Exodeoxyribonuclease III is a DNA repair enzyme, and the version targeted here comes from Mucilaginibacter sp. SP1R1. The site is a stretch of β-strands with helices and loops on either side, and the binder is a 74-residue miniprotein. Every structure below is a computed model of the pair, and every binding outcome is a prediction drawn from those models, with nothing measured.

Target sequence: MPSDLDIYKPEKYKDNALFGPESRKLWRELIKSGWTDAIRKLHPNEPIYTFWDYLRNAYGRNAGLRLDHFLLNELLVGRLKAIGVDKDVRGREHSSDHAPVWMELKEE

Starting binder: MRIRLEVDRDGEPRVIIQRGDEPPVVLRRDDPPPDISDPDVLIVLAVTSEEQLAAARAASIELLRQGRAILVPR

In silico complex, binder last:
Amino acid sequence: MPSDLDIYKPEKYKDNALFGPESRKLWRELIKSGWTDAIRKLHPNEPIYTFWDYLRNAYGRNAGLRLDHFLLNELLVGRLKAIGVDKDVRGREHSSDHAPVWMELKEE
Amino acid sequence: MRIRLEVDRDGEPRVIIQRGDEPPVVLRRDDPPPDISDPDVLIVLAVTSEEQLAAARAASIELLRQGRAILVPR
């Protein structure tokens, strides 16, 4: 996972392999190699989640994680227009525990 | 153009690409991996396991081999 902004309670997940220091190091190296995290580009300081566990009413408590990402190369980043998460879809009966994530790219 | 990532209840991703009035293109994990050297490539990552996240540093080639990277067709 990229950062504490992507985890509703980072302290709770500090020992989880997906959110520990090695995973964050791998993420930083991926970004440093030239990939742009589209959600963070447009929302650098906003907590945005894409996943809410079914257990313990995580959706109702907004106890989410950001597990879904769009990574753009240098040539595509200039086309990034908008991005969003359809959280209301996650709240429907029989939904996935992941919400749909979308982005818009300007035409060439 | 609009790109939408959906992950189903079994953790399987699909990517829906919509270009104007054209019919949507749907890409799945089992589709042939794209040529990462193509300048129109993007990576769509749905993290469903520790193994996939740990592989992200190995390079975008490993993500392509796991079926998580998707080209953005023109």

At the outset, the binder's first strand pairs with target V101, M103 and L105. A second strand, binder I43 to V47, pairs with target L71, H69 and L67. Each step mutates the parent, meaning the best design so far.

## Step 1: R2F and A56I

Modelling R2F with A56I against the target places the variant about level with the parent. Binder F2 lies against target W102, as the arginine did, and also reaches E104, while binder I56 only grazes target L26. These small additions seem to buy little, and neither mutation is kept.

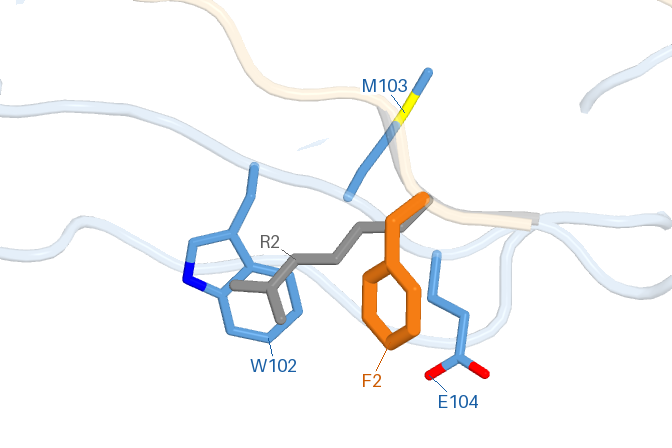
R2F beside target W102, M103 and E104, with the old side chain in gray, the new one in orange and target residues in blue. Each close-up shows one of several predicted models, with close polar atoms joined by dashes; the text goes by what most predictions agree on, which may be fewer bonds.

## Step 2: V44A and Q52L

Against the parent, the V44A/Q52L variant wins on predicted affinity by a wide margin. Binder Q52 had no lasting contact, whereas leucine settles against L26 and W27 on a target helix, a greasy surface that suits it. Binder A44 gives up valine's contact with target F70.

The binder also slides, changing which residues pair across the strands: its I43 now makes backbone hydrogen bonds with target N73, and its L45 with target L71. The new hydrophobic contact may favor this alignment, though the mutations arrive together. Both enter the parent.

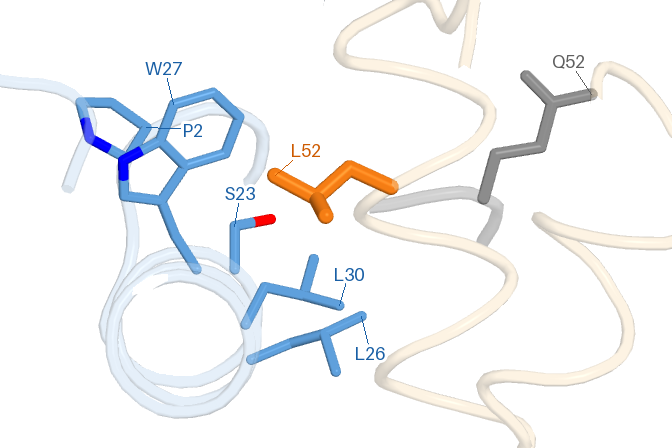
Q52L with target S23, L26, W27 and L30.

## Step 3: I3W and R57V

It seems from the model that I3W and R57V, placed in the parent, are unfavorable to binding. Binder W3 keeps isoleucine's contacts with target F70 and M103 and adds L105. But binder V57 cannot replace arginine's salt bridge to target E22, and binder R4 leaves target W102. The lost charge pair is a plausible cost, and the parent stays.

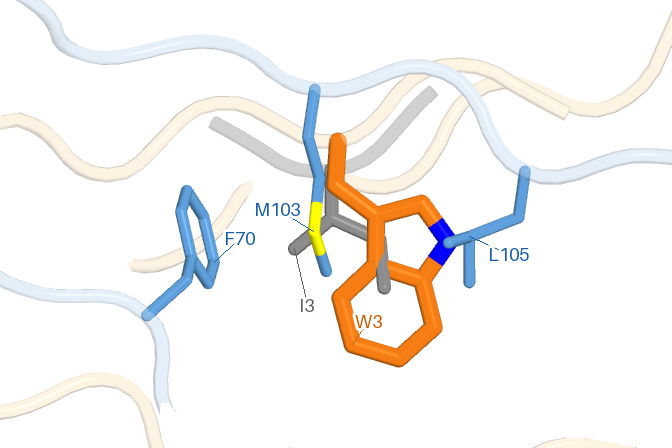
I3W with target F70, M103 and L105.

## Step 4: V41I and L52Q

For V41I with L52Q, the model expects binding to fall sharply. Binder position 41 keeps its backbone hydrogen bond to target N73, but the polar Q52 lets go of target L26 and W27. The binder shifts, losing the pairing of its I43 with target N73. With A44 still present, this points to leucine 52 as the likelier source of the gain in step 2. Both mutations are discarded.

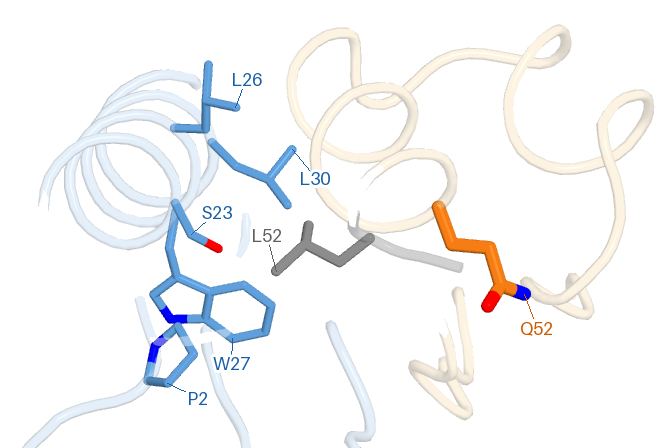
L52Q with target S23, L26, W27 and L30.

## Step 5: R57Y and R74M

The R57Y/R74M variant is a drop, predicted to bind the target less well. Binder Y57 trades the salt bridge with target E22 for contact with target M1, P2 and W27. Binder M74 reaches target L76 and L105, where arginine only brushed R79 and E108. The binder moves, and its I43 again unpairs from target N73. Extra hydrophobic contact apparently does not cover those losses.

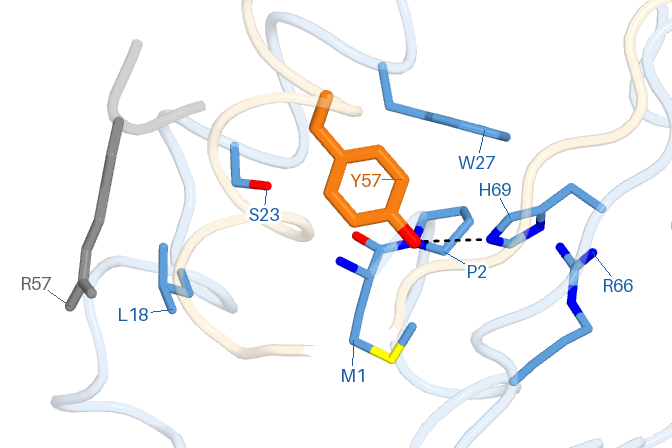
R57Y near target M1, P2 and W27, with the old binder laid onto the new pose.

## Step 6: A46M and A55K

With A46M and A55K, predicted engagement of the target wanes steeply. Binder M46 touches target F70, as alanine already did. Binder K55 loses alanine's light touch on target L26, and neighboring binder A56 leaves target E22. Crowding at 46 or a charge near the hydrophobic helix face could be responsible, but the contacts hardly explain so large a loss. Neither is kept.

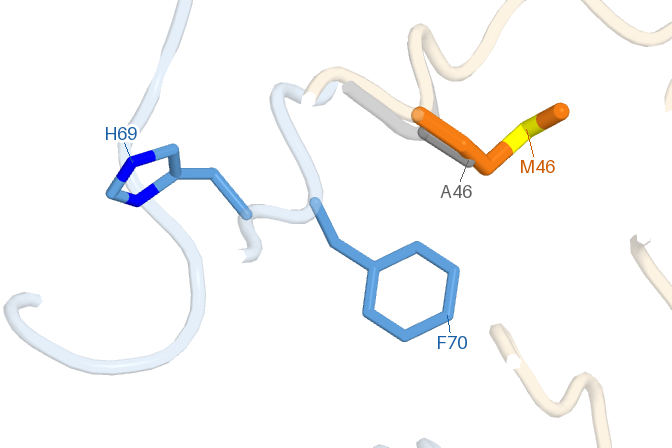
A46M with target H69 and F70.

## Step 7: L42I and L45V

Modelling L42I with L45V puts the variant below the parent. Binder position 42 moves from target L75 and L76 to F70, L72 and M103. The shorter binder V45 loses leucine's contacts with target W35 and L71 and pairs with H69. The strand has slipped back to its starting alignment, which probably accounts for the decline. The parent stands.

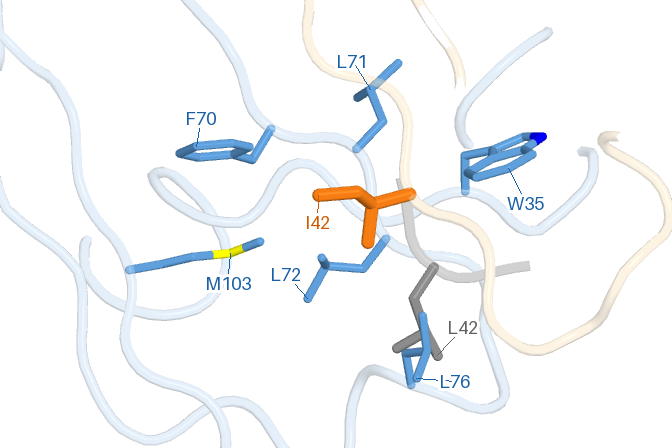
L42I among target F70, L72, L76 and M103, with the old binder laid onto the new pose.

## Step 8: L5M and L45W

Against the parent, the L5M/L45W variant loses heavily on predicted affinity. Binder M5 retains leucine's contacts and adds target H69. Binder W45, however, loses both the packing against target W35 and L71 and the backbone pairing with L71, and binder I43 unpairs too. Tryptophan is probably too bulky here, and neither mutation goes forward.

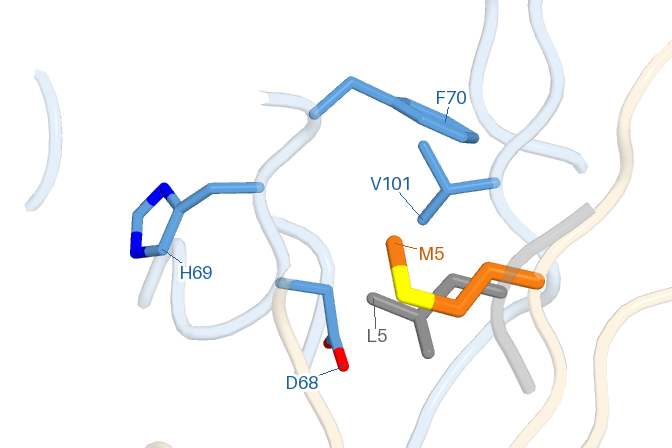
L5M with target D68, H69, F70 and V101.

## Step 9: E50Y and L53V

E50Y and L53V together appear inconsequential for predicted binding. Binder Y50 rests against target L18 and L67, where glutamate only skimmed L18. The smaller binder V53 keeps target L18 but loses A17. A gain and a loss may be cancelling, and the parent is unchanged.

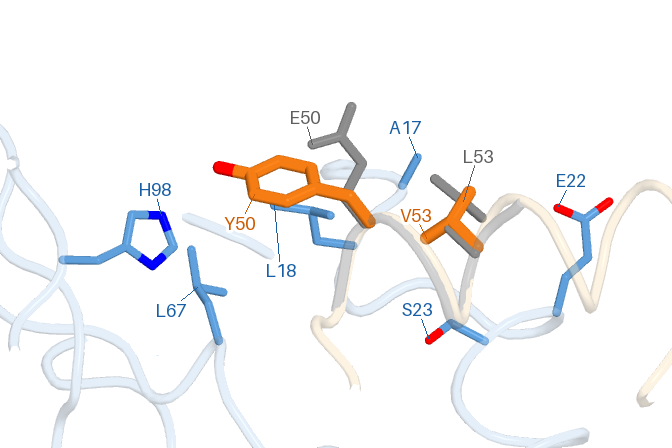
E50Y and L53V near target A17, L18 and L67.

## Step 10: I43L and P73A

For I43L with P73A, the model expects binding to hold roughly steady. Binder L43 reproduces isoleucine's contacts with target W35 and N73, hydrogen bonds included, so either side chain seems to serve. Binder A73 loses proline's backbone hydrogen bond to target R79 with no evident net cost. Neither is adopted.

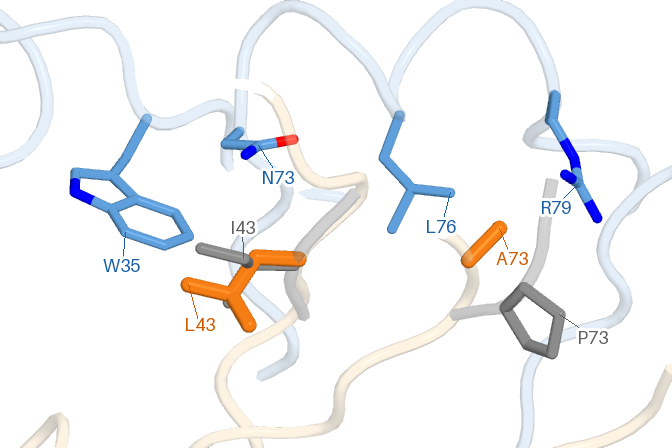
I43L and P73A with target W35, N73, L76 and R79.

## Step 11: L42R and A44V

The L42R/A44V variant brings no real gain or loss in predicted binding. Arginine's long carbon chain lets binder R42 keep leucine's contacts with target L75 and L76, while its tip forms a salt bridge with target E108 and sits near the like-charged R79. Binder V44 touches target F70, L72 and M103, more firmly than alanine meets that surface. Valine thus looks tolerable here, but the parent stays.

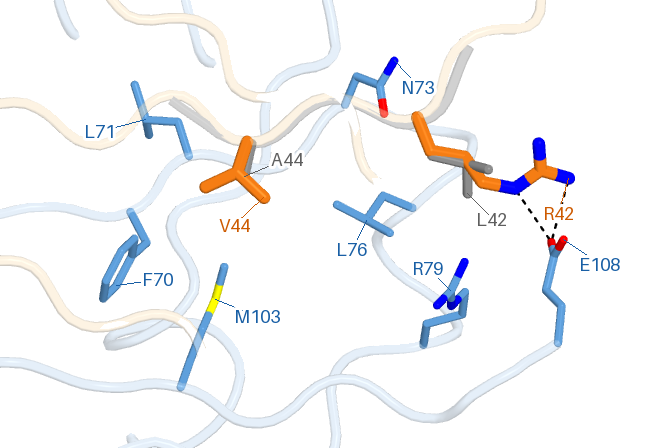
L42R and A44V with target F70, L76, R79, M103 and E108.

## Step 12: L45F and A46I

With L45F and A46I, modelled engagement of the target weakens. Binder F45 keeps target W35 and L71, and binder I46 keeps target F70, but binder I3 loses its own contact with F70. The larger side chains find no new partners and may crowd the interface. Both are set aside.

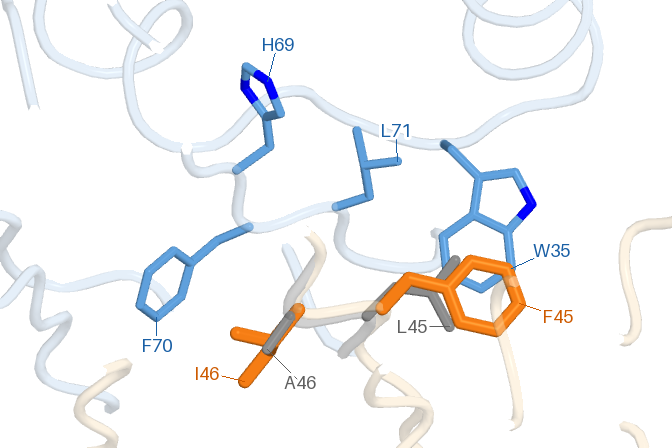
L45F and A46I with target W35, H69, F70 and L71.

## Step 13: T48Y and L53T

Modelling T48Y with L53T places the variant far below the parent. Binder Y48 loses threonine's faint contacts with target L67 to H69, and binder T53 keeps target A17 but loses L18. The binder shifts, and its I43 unpairs from target N73. Since the similarly sized valine was tolerated at 53, threonine's polarity or the bulk at 48 may be to blame. Neither is kept.

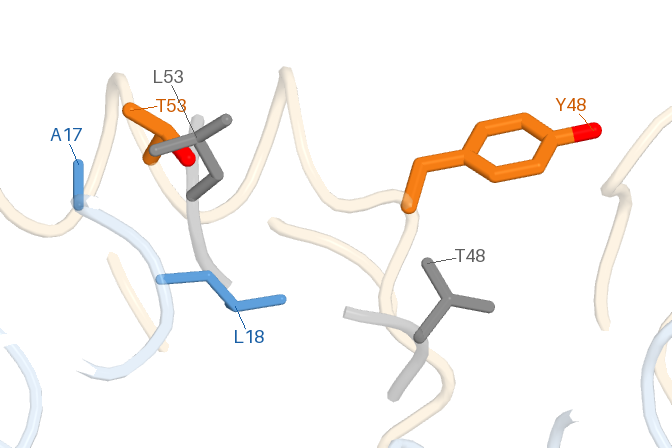
T48Y and L53T near target A17 and L18, with the old binder laid onto the new pose.

## Step 14: L45F and E50V

Against the parent, the L45F/E50V variant loses on predicted affinity. Binder V50 only skims target L18, as glutamate did. This time binder F45 leaves target W35, and its backbone pairs with H69 in place of L71. Phenylalanine has now weakened the prediction in two combinations, suggesting a poorer fit than leucine. The parent stays.

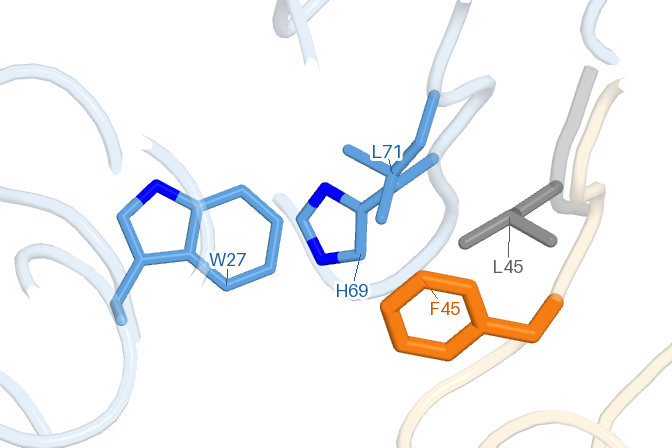
L45F with target W27, H69 and L71, the old binder laid onto the new pose.

## Step 15: L42Y and L53K

L42Y and L53K, placed in the parent, look strongly unfavorable to binding in the model. Binder Y42 leaves target L75 and meets F70, L72 and M103, keeping L76. Binder K53 abandons target A17 and L18 for a salt bridge with E22, while binder R57 loses its own bridge to that residue. Lysine seems to give up hydrophobic contact merely to replace an existing charge pair. Both mutations are rejected.

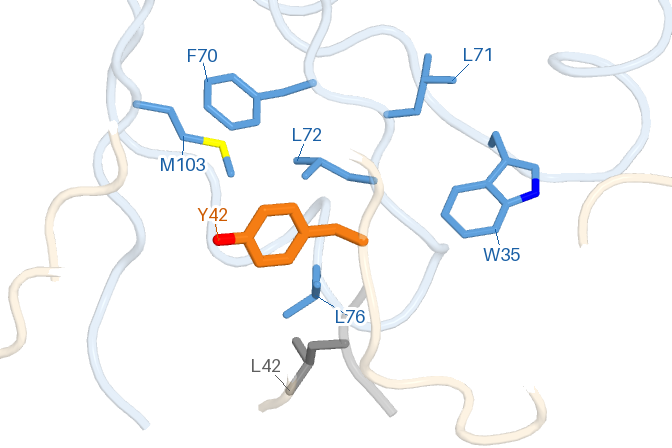
L42Y among target F70, L72, L76 and M103, with the old binder laid onto the new pose.

## Step 16: V41L and L42R

For V41L with L42R, the model expects binding to rise. Binder L41 keeps the backbone hydrogen bond to target N73. Binder R42 still lies against target L75 and L76 and comes near R79, this time without the E108 salt bridge. The contacts do not explain the gain, and because R42 only tied when paired with V44, neither mutation can take sole credit. Both join the parent.

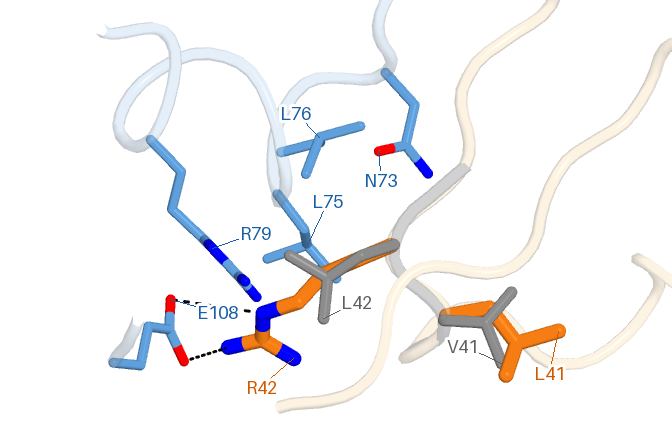
V41L and L42R with target N73, L75, L76, R79 and E108.

## Step 17: R42L and A44K

The R42L/A44K variant is a drop, with far weaker predicted binding. Binder L42 loses target L75 and L76, and binder K44 finds no partner where alanine lightly met target L71, L72, L76 and M103. Binder L41 and I43 both lose their hydrogen bonds to target N73. Leucine served at 42 in earlier parents, so a charge facing this hydrophobic patch is the likelier cause.

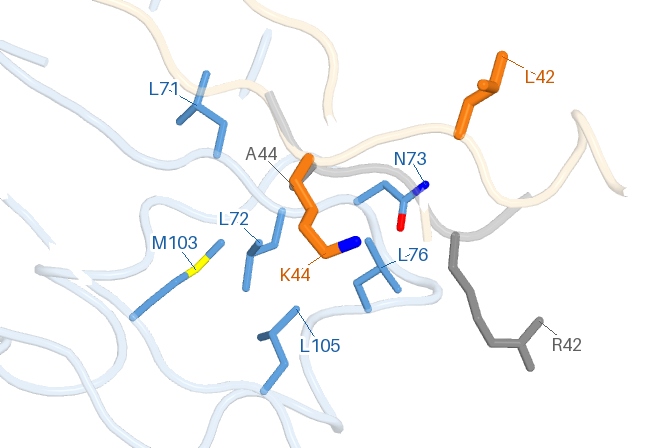
R42L and A44K near target L72, N73, L76 and M103, with the old binder laid onto the new pose.

## Step 18: A44Y and E50Y

With A44Y and E50Y, predicted engagement of the target falls away sharply. Binder Y50 keeps target L18 and adds L67, as it did in the tie at step 9, so suspicion falls on 44. Binder Y44 presses against target F70, L76 and M103, while binder L41 loses target N73 and binder R42 loses target L75. The ring probably displaces that loop, and a new salt bridge from binder D40 to target R79 does not compensate. Neither mutation is kept.

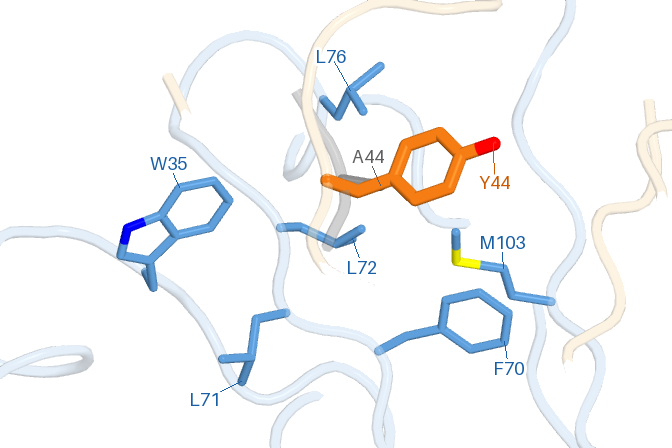
A44Y with target F70, L72, L76 and M103.

## What the target wants

The best design comes from step 16. It carries V41L, L42R, V44A and Q52L, and is predicted to bind far better than the starting binder.

Final binder: MRIRLEVDRDGEPRVIIQRGDEPPVVLRRDDPPPDISDPDLRIALAVTSEELLAAARAASIELLRQGRAILVPR

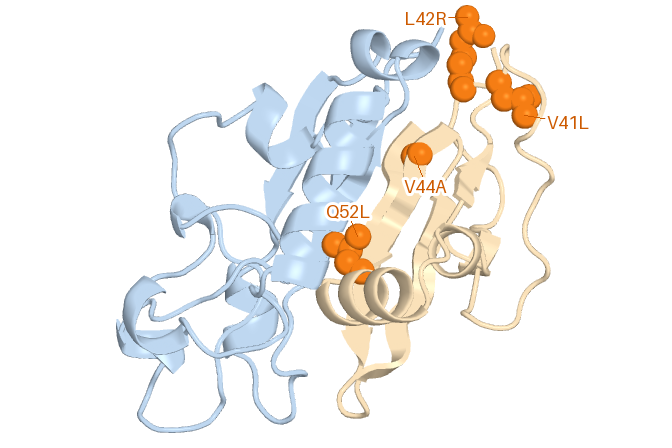
The final complex, with the target in pale blue, the binder in pale orange and the side chains that differ from the start as orange spheres.

The predictions favor a binder that pairs its backbone along two target segments. Binder M1, I3 and L5 run beside target L105, M103 and V101, while binder I43, L45 and V47 run beside target N73, L71 and H69. Along that second strand, they favor isoleucine or leucine at 43, leucine at 45 against target W35 and L71, and small side chains at 44 and 46. Just before it, leucine at 41 with arginine at 42 does best, the arginine lying across target L75 and L76.

On the binder's helix, the models favor leucine at 52 against target W27, a hydrophobic residue at 53 against target L18, and arginine at 57 to pair with target E22. Judging from paired mutations, the changes to avoid are bulk or charge at 44, larger residues at 46, valine or aromatics at 45, polar residues at 52 or 53, and anything that pulls the second strand out of its alignment.